Client: The target is a ProQ/FINO family protein from Ancylobacter: MSETAPSPVVQDPAVLERRRRAQRKRDRKRAMVVRDILAERFPRCFMPKGEPKLPLKIGIYNDIKAAAPDIGGRRLFLALRDYTTGGTYLAAMREGADRIGLDGWPDGKVSAEQAADAQRRLRGKSRRISRDNVDDQDRAA

The starting design is a 65-residue minibinder: MSEELRAIEDYAMDQLMAARSMEEFDRVMRRLARKYGRKSPEIGRELYAFMVRDREEVEETRQFF

Backbone model:
């Protein structure tokens, strides 16, 4: 049993931010592992990192849980979030594009509103990447 | 973070993603927070923080998957 929790008075903003950053780093590592698994198991639906993507069926989380129940729910959520927030995925979110299920068949479409949201997110990423360009990121992902 | 809390988070995420509405989501999360809060106030507080965080993330990602 660990010692009684450290005093709450240690809620230093810098300590909290360091913990959050460490958590995000761990989450990203977990997401990358699961994304590789998804691309291997469901290659008609999930593309490898850096490859052009297809929009995903709404509800695909539950389909994956049924087909691969060994993947923990938070791990799966983080992987799907990472996959769908990437630039190659956002670029695929065009109005009227088919959404693809695990078997590679179309199931649903991207709405105009969803496409507009994806464009907005993609532009935000471009601005952020340009601003961080001076920051030595060896190879930008 | 304990392995027990991590397993609870995985289970809670499955419940969140299966929920068909945000009202159902909130009901499930309150039930879980009460259940585990009786067992440990610390776990109850962590689940509440988790609920607030993941509720927002689920809402944000509904249009994606």
């Amino acid at each position: 049993m660990s010692e009684t929790a450290p005093s709450p008075v240690v809620q230093d903003p810098a300590v909290l931010e360091r913990r959050r950053r460490a958590q995000r780093k761990r989450d990203r590592k977990r997401a990358m592992v699961v994304r590789d698994i998804l691309a291997e198991r469901f290659p008609r639906c999930f593309m490898p990192k850096g490859e052009p993507k297809l929009p995903l069926k709404i509800g695909i989380y539950n389909d994956i849980k049924a087909a691969a129940p060994d993947i923990g729910g938070r791990r799966l959520f983080l992987a799907l979030r990472d996959y769908t927030t990437g630039g190659t995925y956002l670029a695929a979110m065009r109005e009227g594009a088919d959404r693809i299920g695990l078997d590679g068949w179309p199931d649903g479409k991207v709405s105009a509103e969803q496409a507009a949201d994806a464009q907005r997110r993609l532009r935000g990423k471009s601005r952020r990447i340009s601003r961080d360009n001076v920051d030595d990121q060896d190879r930008a992902a | 973070m304990s392995e027990e809390l991590r397993a609870i988070e995985d289970y809670a995420m499955d419940q969140l993603m299966a929920a068909r509405s945000m009202e159902e989501f909130d009901r499930v999360m309150r039930r879980l927070a009460r259940k585990y809060g009786r067992k440990s106030p610390e776990i109850g507080r962590e689940l509440y923080a988790f609920m607030v965080r993941d509720r927002e993330e689920v809402e944000e990602t509904r249009q994606f998957f």

How does it sit on the target?

Consultant: Every structure and effect on binding here is computed, not measured. On binder helix 1, Met13 and Met17 lie against target Tyr61 and Phe77, while binder Asp14 pairs with target Lys65. On helix 3, Asp54, Glu57 and Glu60 form salt bridges with target Arg74, Arg81 and Arg121, respectively. At the binder's tip, Phe64 touches target Met93 and Arg121, and Phe65 rests among target Phe77, Leu80, Arg81 and Thr84.

Client: What does Arg6→Lys do in binder helix 1?

Consultant: Predicted affinity is essentially unchanged. The arginine sits near the like-charged target Arg30, whereas lysine, still positive but shorter, finds no lasting partner. The starting design stays.

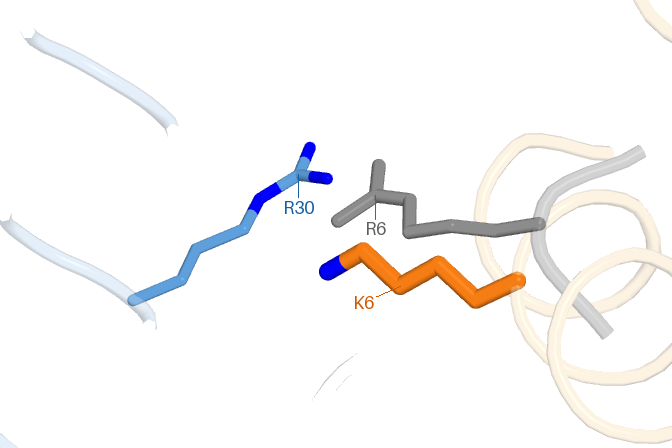
Arg6→Lys near target Arg30, with the old side chain gray, the new one orange and the target residue blue. These views use one predicted model apiece and draw its polar contacts as dashes; a bond that most other predictions lack is treated as absent in the text.

Client: And Glu3→Pro, near the start of that helix?

Consultant: The calculation is indifferent. Neither residue engages the target, and proline is often tolerated in a helix's first turn. Binder Arg6 is no longer close to target Arg30, with no evident benefit.

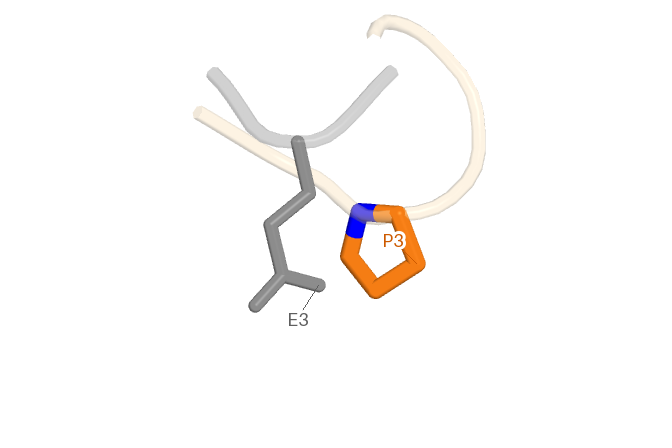
Glu3→Pro, with no target residue close enough to draw.

Client: What about Met17→Leu/Arg53→Lys/Phe64→Ala, across helices 1 and 3?

Consultant: Predicted affinity decreases sharply. Originally, Met17 covers target Tyr61 and Phe77, Arg53 lies near target Arg74, and Phe64 meets target Met93 and Arg121. The mutant has no reliable placement, so its contacts are unknown. Losing the aromatic ring is a plausible cost, but the three effects cannot be separated.

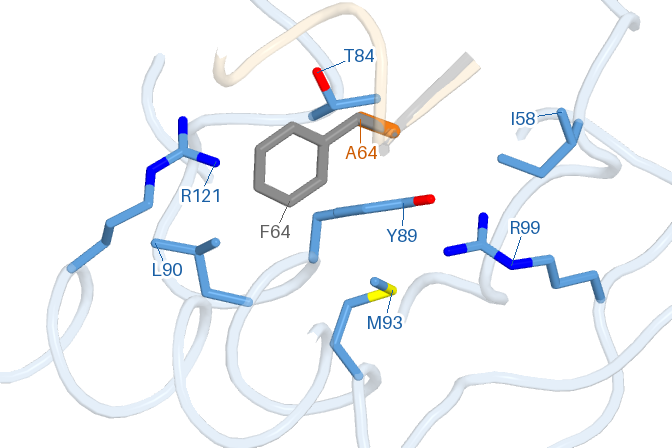
The Phe64→Ala substitution, with target residues including Tyr89, Met93 and Arg121.

Client: How does Phe65→Gln fare, at the binder's end?

Consultant: It is expected to hurt. Phenylalanine nestles against target Phe77 and Leu80 while its backbone hydrogen-bonds to that of target Gly59. With glutamine, the binder's position becomes uncertain. A polar amide probably makes a poor replacement for a ring on this largely nonpolar surface.

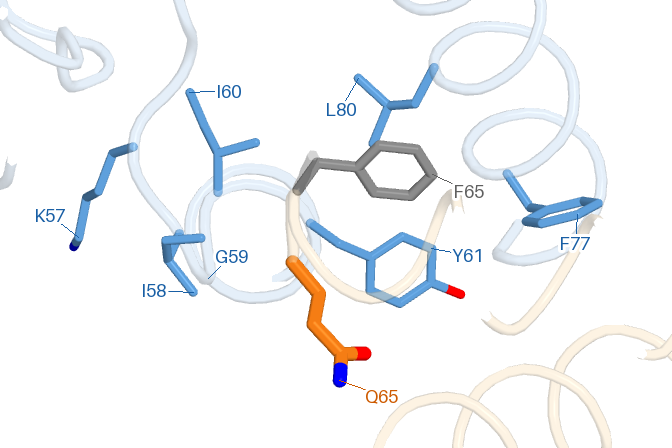
Phe65→Gln, with target residues including Gly59, Phe77 and Leu80.

Client: Suppose the only substitution is Met17→Tyr.

Consultant: That mutant is inferior by the score. Flexible methionine fits against the rings of target Tyr61 and Phe77, and a bulky, rigid tyrosine may be unable to follow them. No dependable arrangement emerges to confirm this.

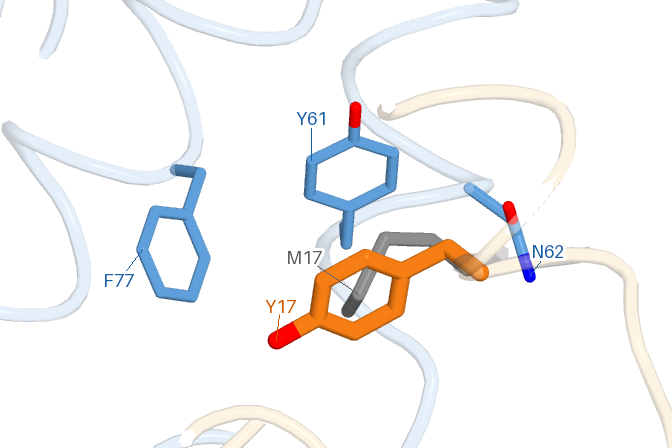
Met17→Tyr beside target Tyr61, Asn62 and Phe77.

Client: What happens with Arg6→Gly?

Consultant: It is expected to make little difference. Glycine removes the positive charge near target Arg30 and makes no steady contact, suggesting that any repulsion there matters little.

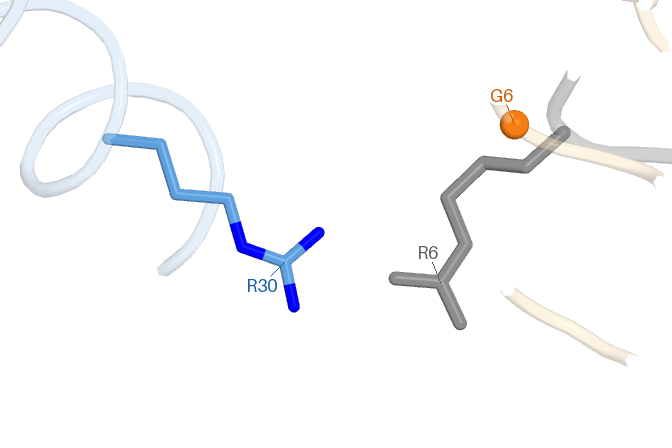
Arg6→Gly near target Arg30.

Client: And Arg6→Gln?

Consultant: Predicted affinity holds about level. In place of the charge near target Arg30, neutral glutamine just grazes target Arg30 and Arg75. Binder position 6 appears permissive, and the starting sequence remains the best design so far.

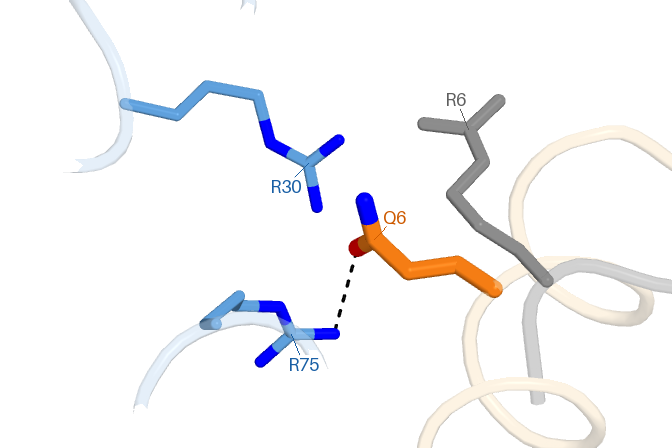
Arg6→Gln with target Arg30 and Arg75.

Client: What comes of Glu57→Met/Glu60→Arg/Gln63→Pro, all in helix 3?

Consultant: Predicted affinity increases, making this the best design so far. Met57 gives up glutamate's salt bridge to target Arg81 but still lies along target Phe77 and Arg81. Arg60 trades the salt bridge with target Arg121 for a hydrogen bond through its own backbone, despite the like charges. Pro63 retains the backbone hydrogen bond to target Arg99, and binder Glu9 now touches target Arg74. Methionine may suit the aromatic ring and arginine's hydrocarbon stem, but no substitution can be credited individually. All three carry forward.

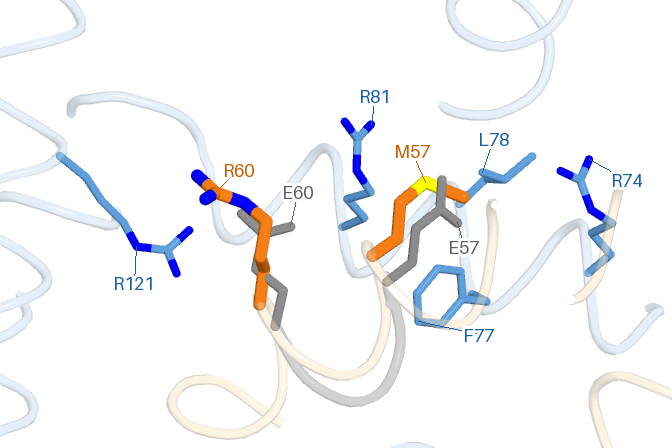
Glu57→Met and Glu60→Arg, with target residues including Phe77, Arg81 and Arg121.

Client: On that background, what about Asp54→Asn/Phe64→Lys/Phe65→Met?

Consultant: The calculation strongly disfavors it. Beforehand, Asp54 pairs with target Arg74, Phe64 now sits among target Thr84, Tyr89, Leu90, Met93 and Arg121, and Phe65 meets target Phe77 and Leu80. The mutant cannot be placed with confidence. Removing both rings and putting a positive charge by target Arg121 could explain this, though the blame cannot be apportioned.

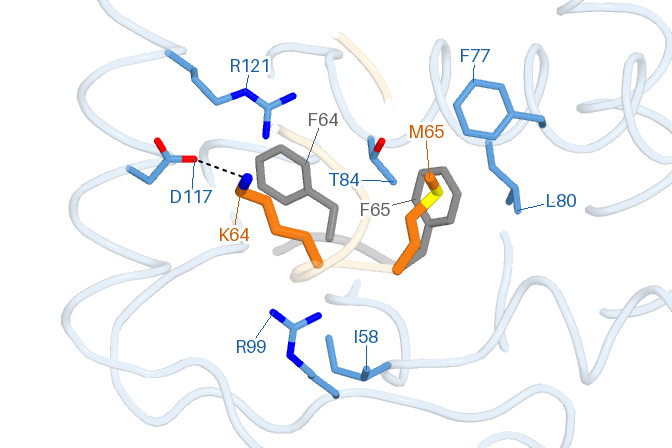
Phe64→Lys and Phe65→Met, with target residues including Phe77, Leu80 and Arg121.

Client: How about Glu9→Thr/Met13→Arg/Arg53→Met, in helices 1 and 3?

Consultant: This is expected to hurt badly. Before the change, binder Glu9 and Arg53 are both near target Arg74, and Met13 is tucked against target Tyr61, Gly73, Arg74 and Phe77. Afterward, there is no trustworthy arrangement to inspect. An arginine at binder position 13 would bring charge into a snug site beside another arginine, which makes it a suspect, though it is not tested alone.

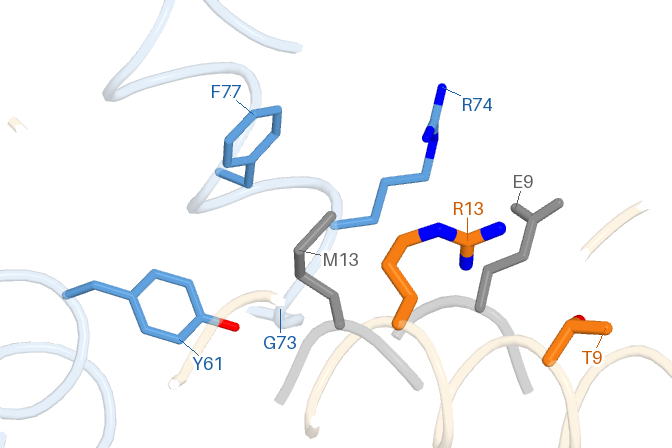
Glu9→Thr and Met13→Arg with target Tyr61, Gly73, Arg74 and Phe77.

Client: What does Phe64→Tyr do at the end of helix 3?

Consultant: Predicted affinity increases greatly, and the mutant becomes the best design so far. The ring keeps most of its packing, and the backbone still bonds to target Arg99. Tyrosine adds hydrogen bonds to target Asp117 and the backbone of target Ala118, while binder Thr61 gains contact with target Phe77. The site seems to suit a ring tipped with a hydroxyl that can reach polar partners.

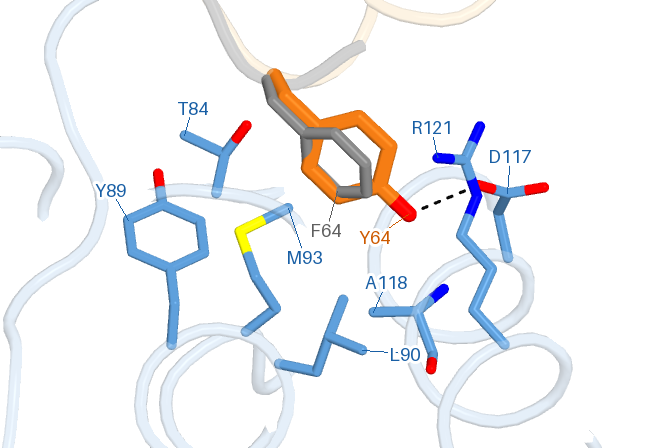
Phe64→Tyr, with target residues including Leu90, Met93, Asp117 and Ala118.

Client: With that kept, what about Tyr11→Asp in helix 1?

Consultant: It is disfavored by the calculation. Neither side chain has a steady target contact, but binder Met13 loses touch with target Tyr61. The effect may be indirect, perhaps a shift in how the helix sits.

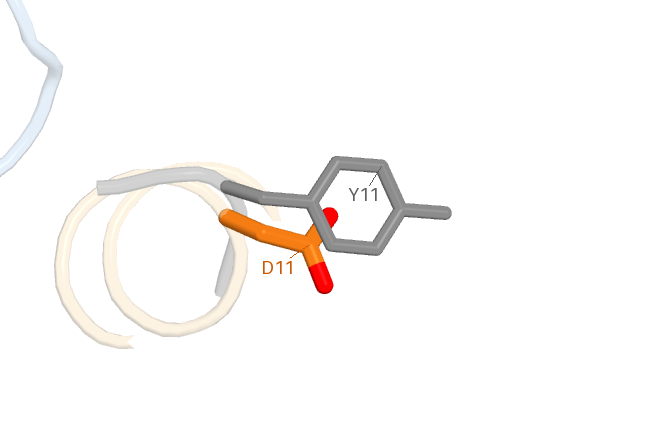
Tyr11→Asp, with no target residue within drawing range.

Client: And Phe65→Tyr?

Consultant: Predicted affinity decreases steeply. Tyrosine keeps target Leu80 and Thr84 and reaches target Leu56, but loses target Phe77, Arg81 and the backbone bond to target Gly59. Binder Met13, Asp14 and Met17 also lose packing against target Tyr61, Lys65 and Phe77, respectively. The hydroxyl probably cannot be accommodated, displacing the ring and disturbing the wider interface.

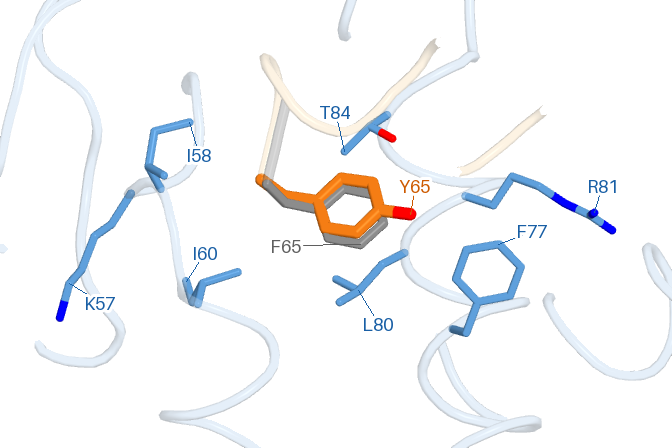
Phe65→Tyr, with target residues including Phe77, Leu80, Arg81 and Thr84.

Client: What is the effect of Glu56→Pro, within helix 3?

Consultant: The mutant is inferior by the score. Contacts do not explain it, since neither residue holds on to the target. Proline lacks the backbone hydrogen-bond donor needed mid-helix, so it may distort this one.

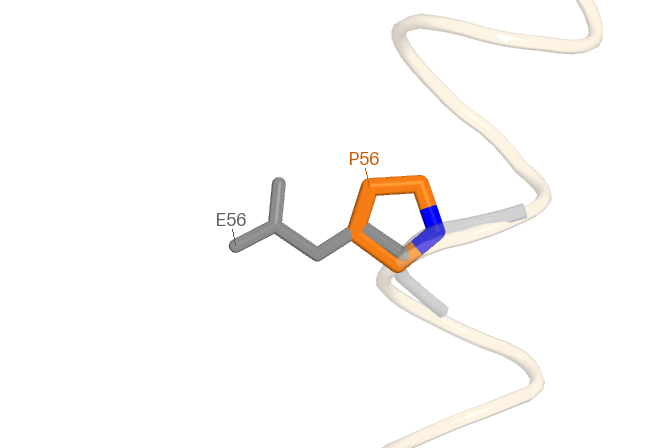
Glu56→Pro, with no target residue near enough to show.

Client: What about Asp54→Ile, in the same helix?

Consultant: It is strongly favored by the calculation and joins the best design so far. The salt bridge to target Arg74 disappears, and isoleucine makes no lasting target contact. Elsewhere, the backbone of binder Met17 gains a hydrogen bond to target Asn62. That hardly accounts for so large a gain. Aspartate is a poor helix former, so replacing it may steady the binder itself.

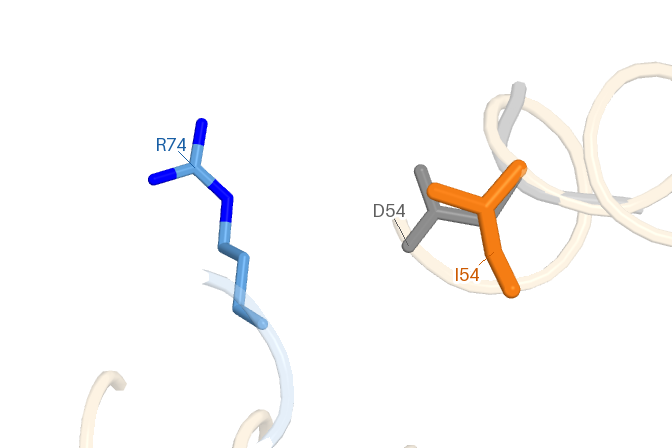
Asp54→Ile near target Arg74.

Client: And Ala7→Arg/Tyr11→Asp/Arg30→Glu, in binder helices 1 and 2?

Consultant: Predicted affinity stays about the same, so these are not kept. None of the positions contacts the target steadily, before or after. Tyr11→Asp is disfavored alone in the earlier background, so its companions or binder Ile54 may offset the cost.

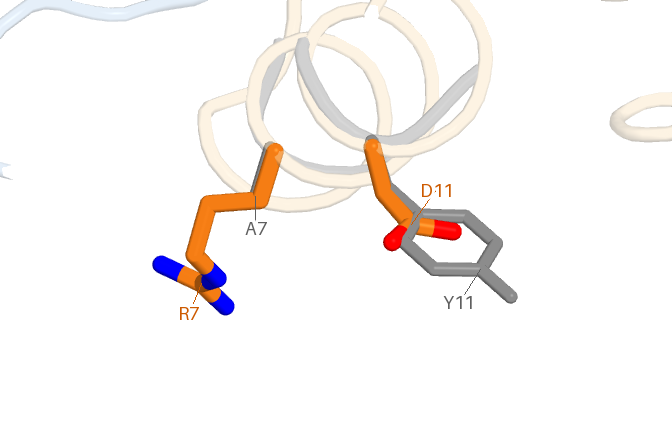
Ala7→Arg and Tyr11→Asp, with no target residue close enough to appear.

Client: Which design comes out best overall?

Consultant: The one carrying Asp54→Ile/Glu57→Met/Glu60→Arg/Gln63→Pro/Phe64→Tyr. It is far superior to the start by the score, and its interface is predicted with confidence. Its sequence is: MSEELRAIEDYAMDQLMAARSMEEFDRVMRRLARKYGRKSPEIGRELYAFMVRIREMVERTRPYF

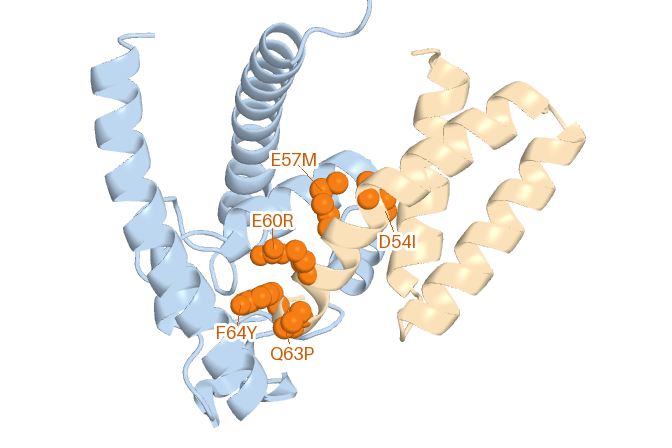
The final complex, with the target pale blue, the binder pale orange and side chains that differ from the start as orange spheres.

Client: So what does this target want from a binder?

Consultant: The predictions favor two distinct aromatic residues at the binder's tip. Position 64 does best with tyrosine, which packs against target Leu90 and Met93 while hydrogen-bonding to target Asp117 and Ala118. Position 65 does best with phenylalanine, against target Phe77 and Leu80, and both glutamine and tyrosine are disfavored there.

Around target Tyr61 and Phe77, the favored design places flexible, nonpolar side chains, binder Met13 and Met17, with binder Met57, Val58 and Thr61 also covering the latter ring. Binder Asp10 bonds to the backbone of target Gly73 and Arg74, and binder Asp14 to target Tyr61 and Lys65, though neither aspartate is varied. Despite the target's many arginines, the favored design does without all three original salt bridges from helix 3, and isoleucine is preferred to aspartate at binder position 54.

Binder position 6 tolerates every replacement tried. The predictions argue against tyrosine at binder position 17, proline in the middle of helix 3 and Tyr11→Asp on its own. Less certainly, because those substitutions come with others, they also argue against a positive charge at binder position 13 or 64.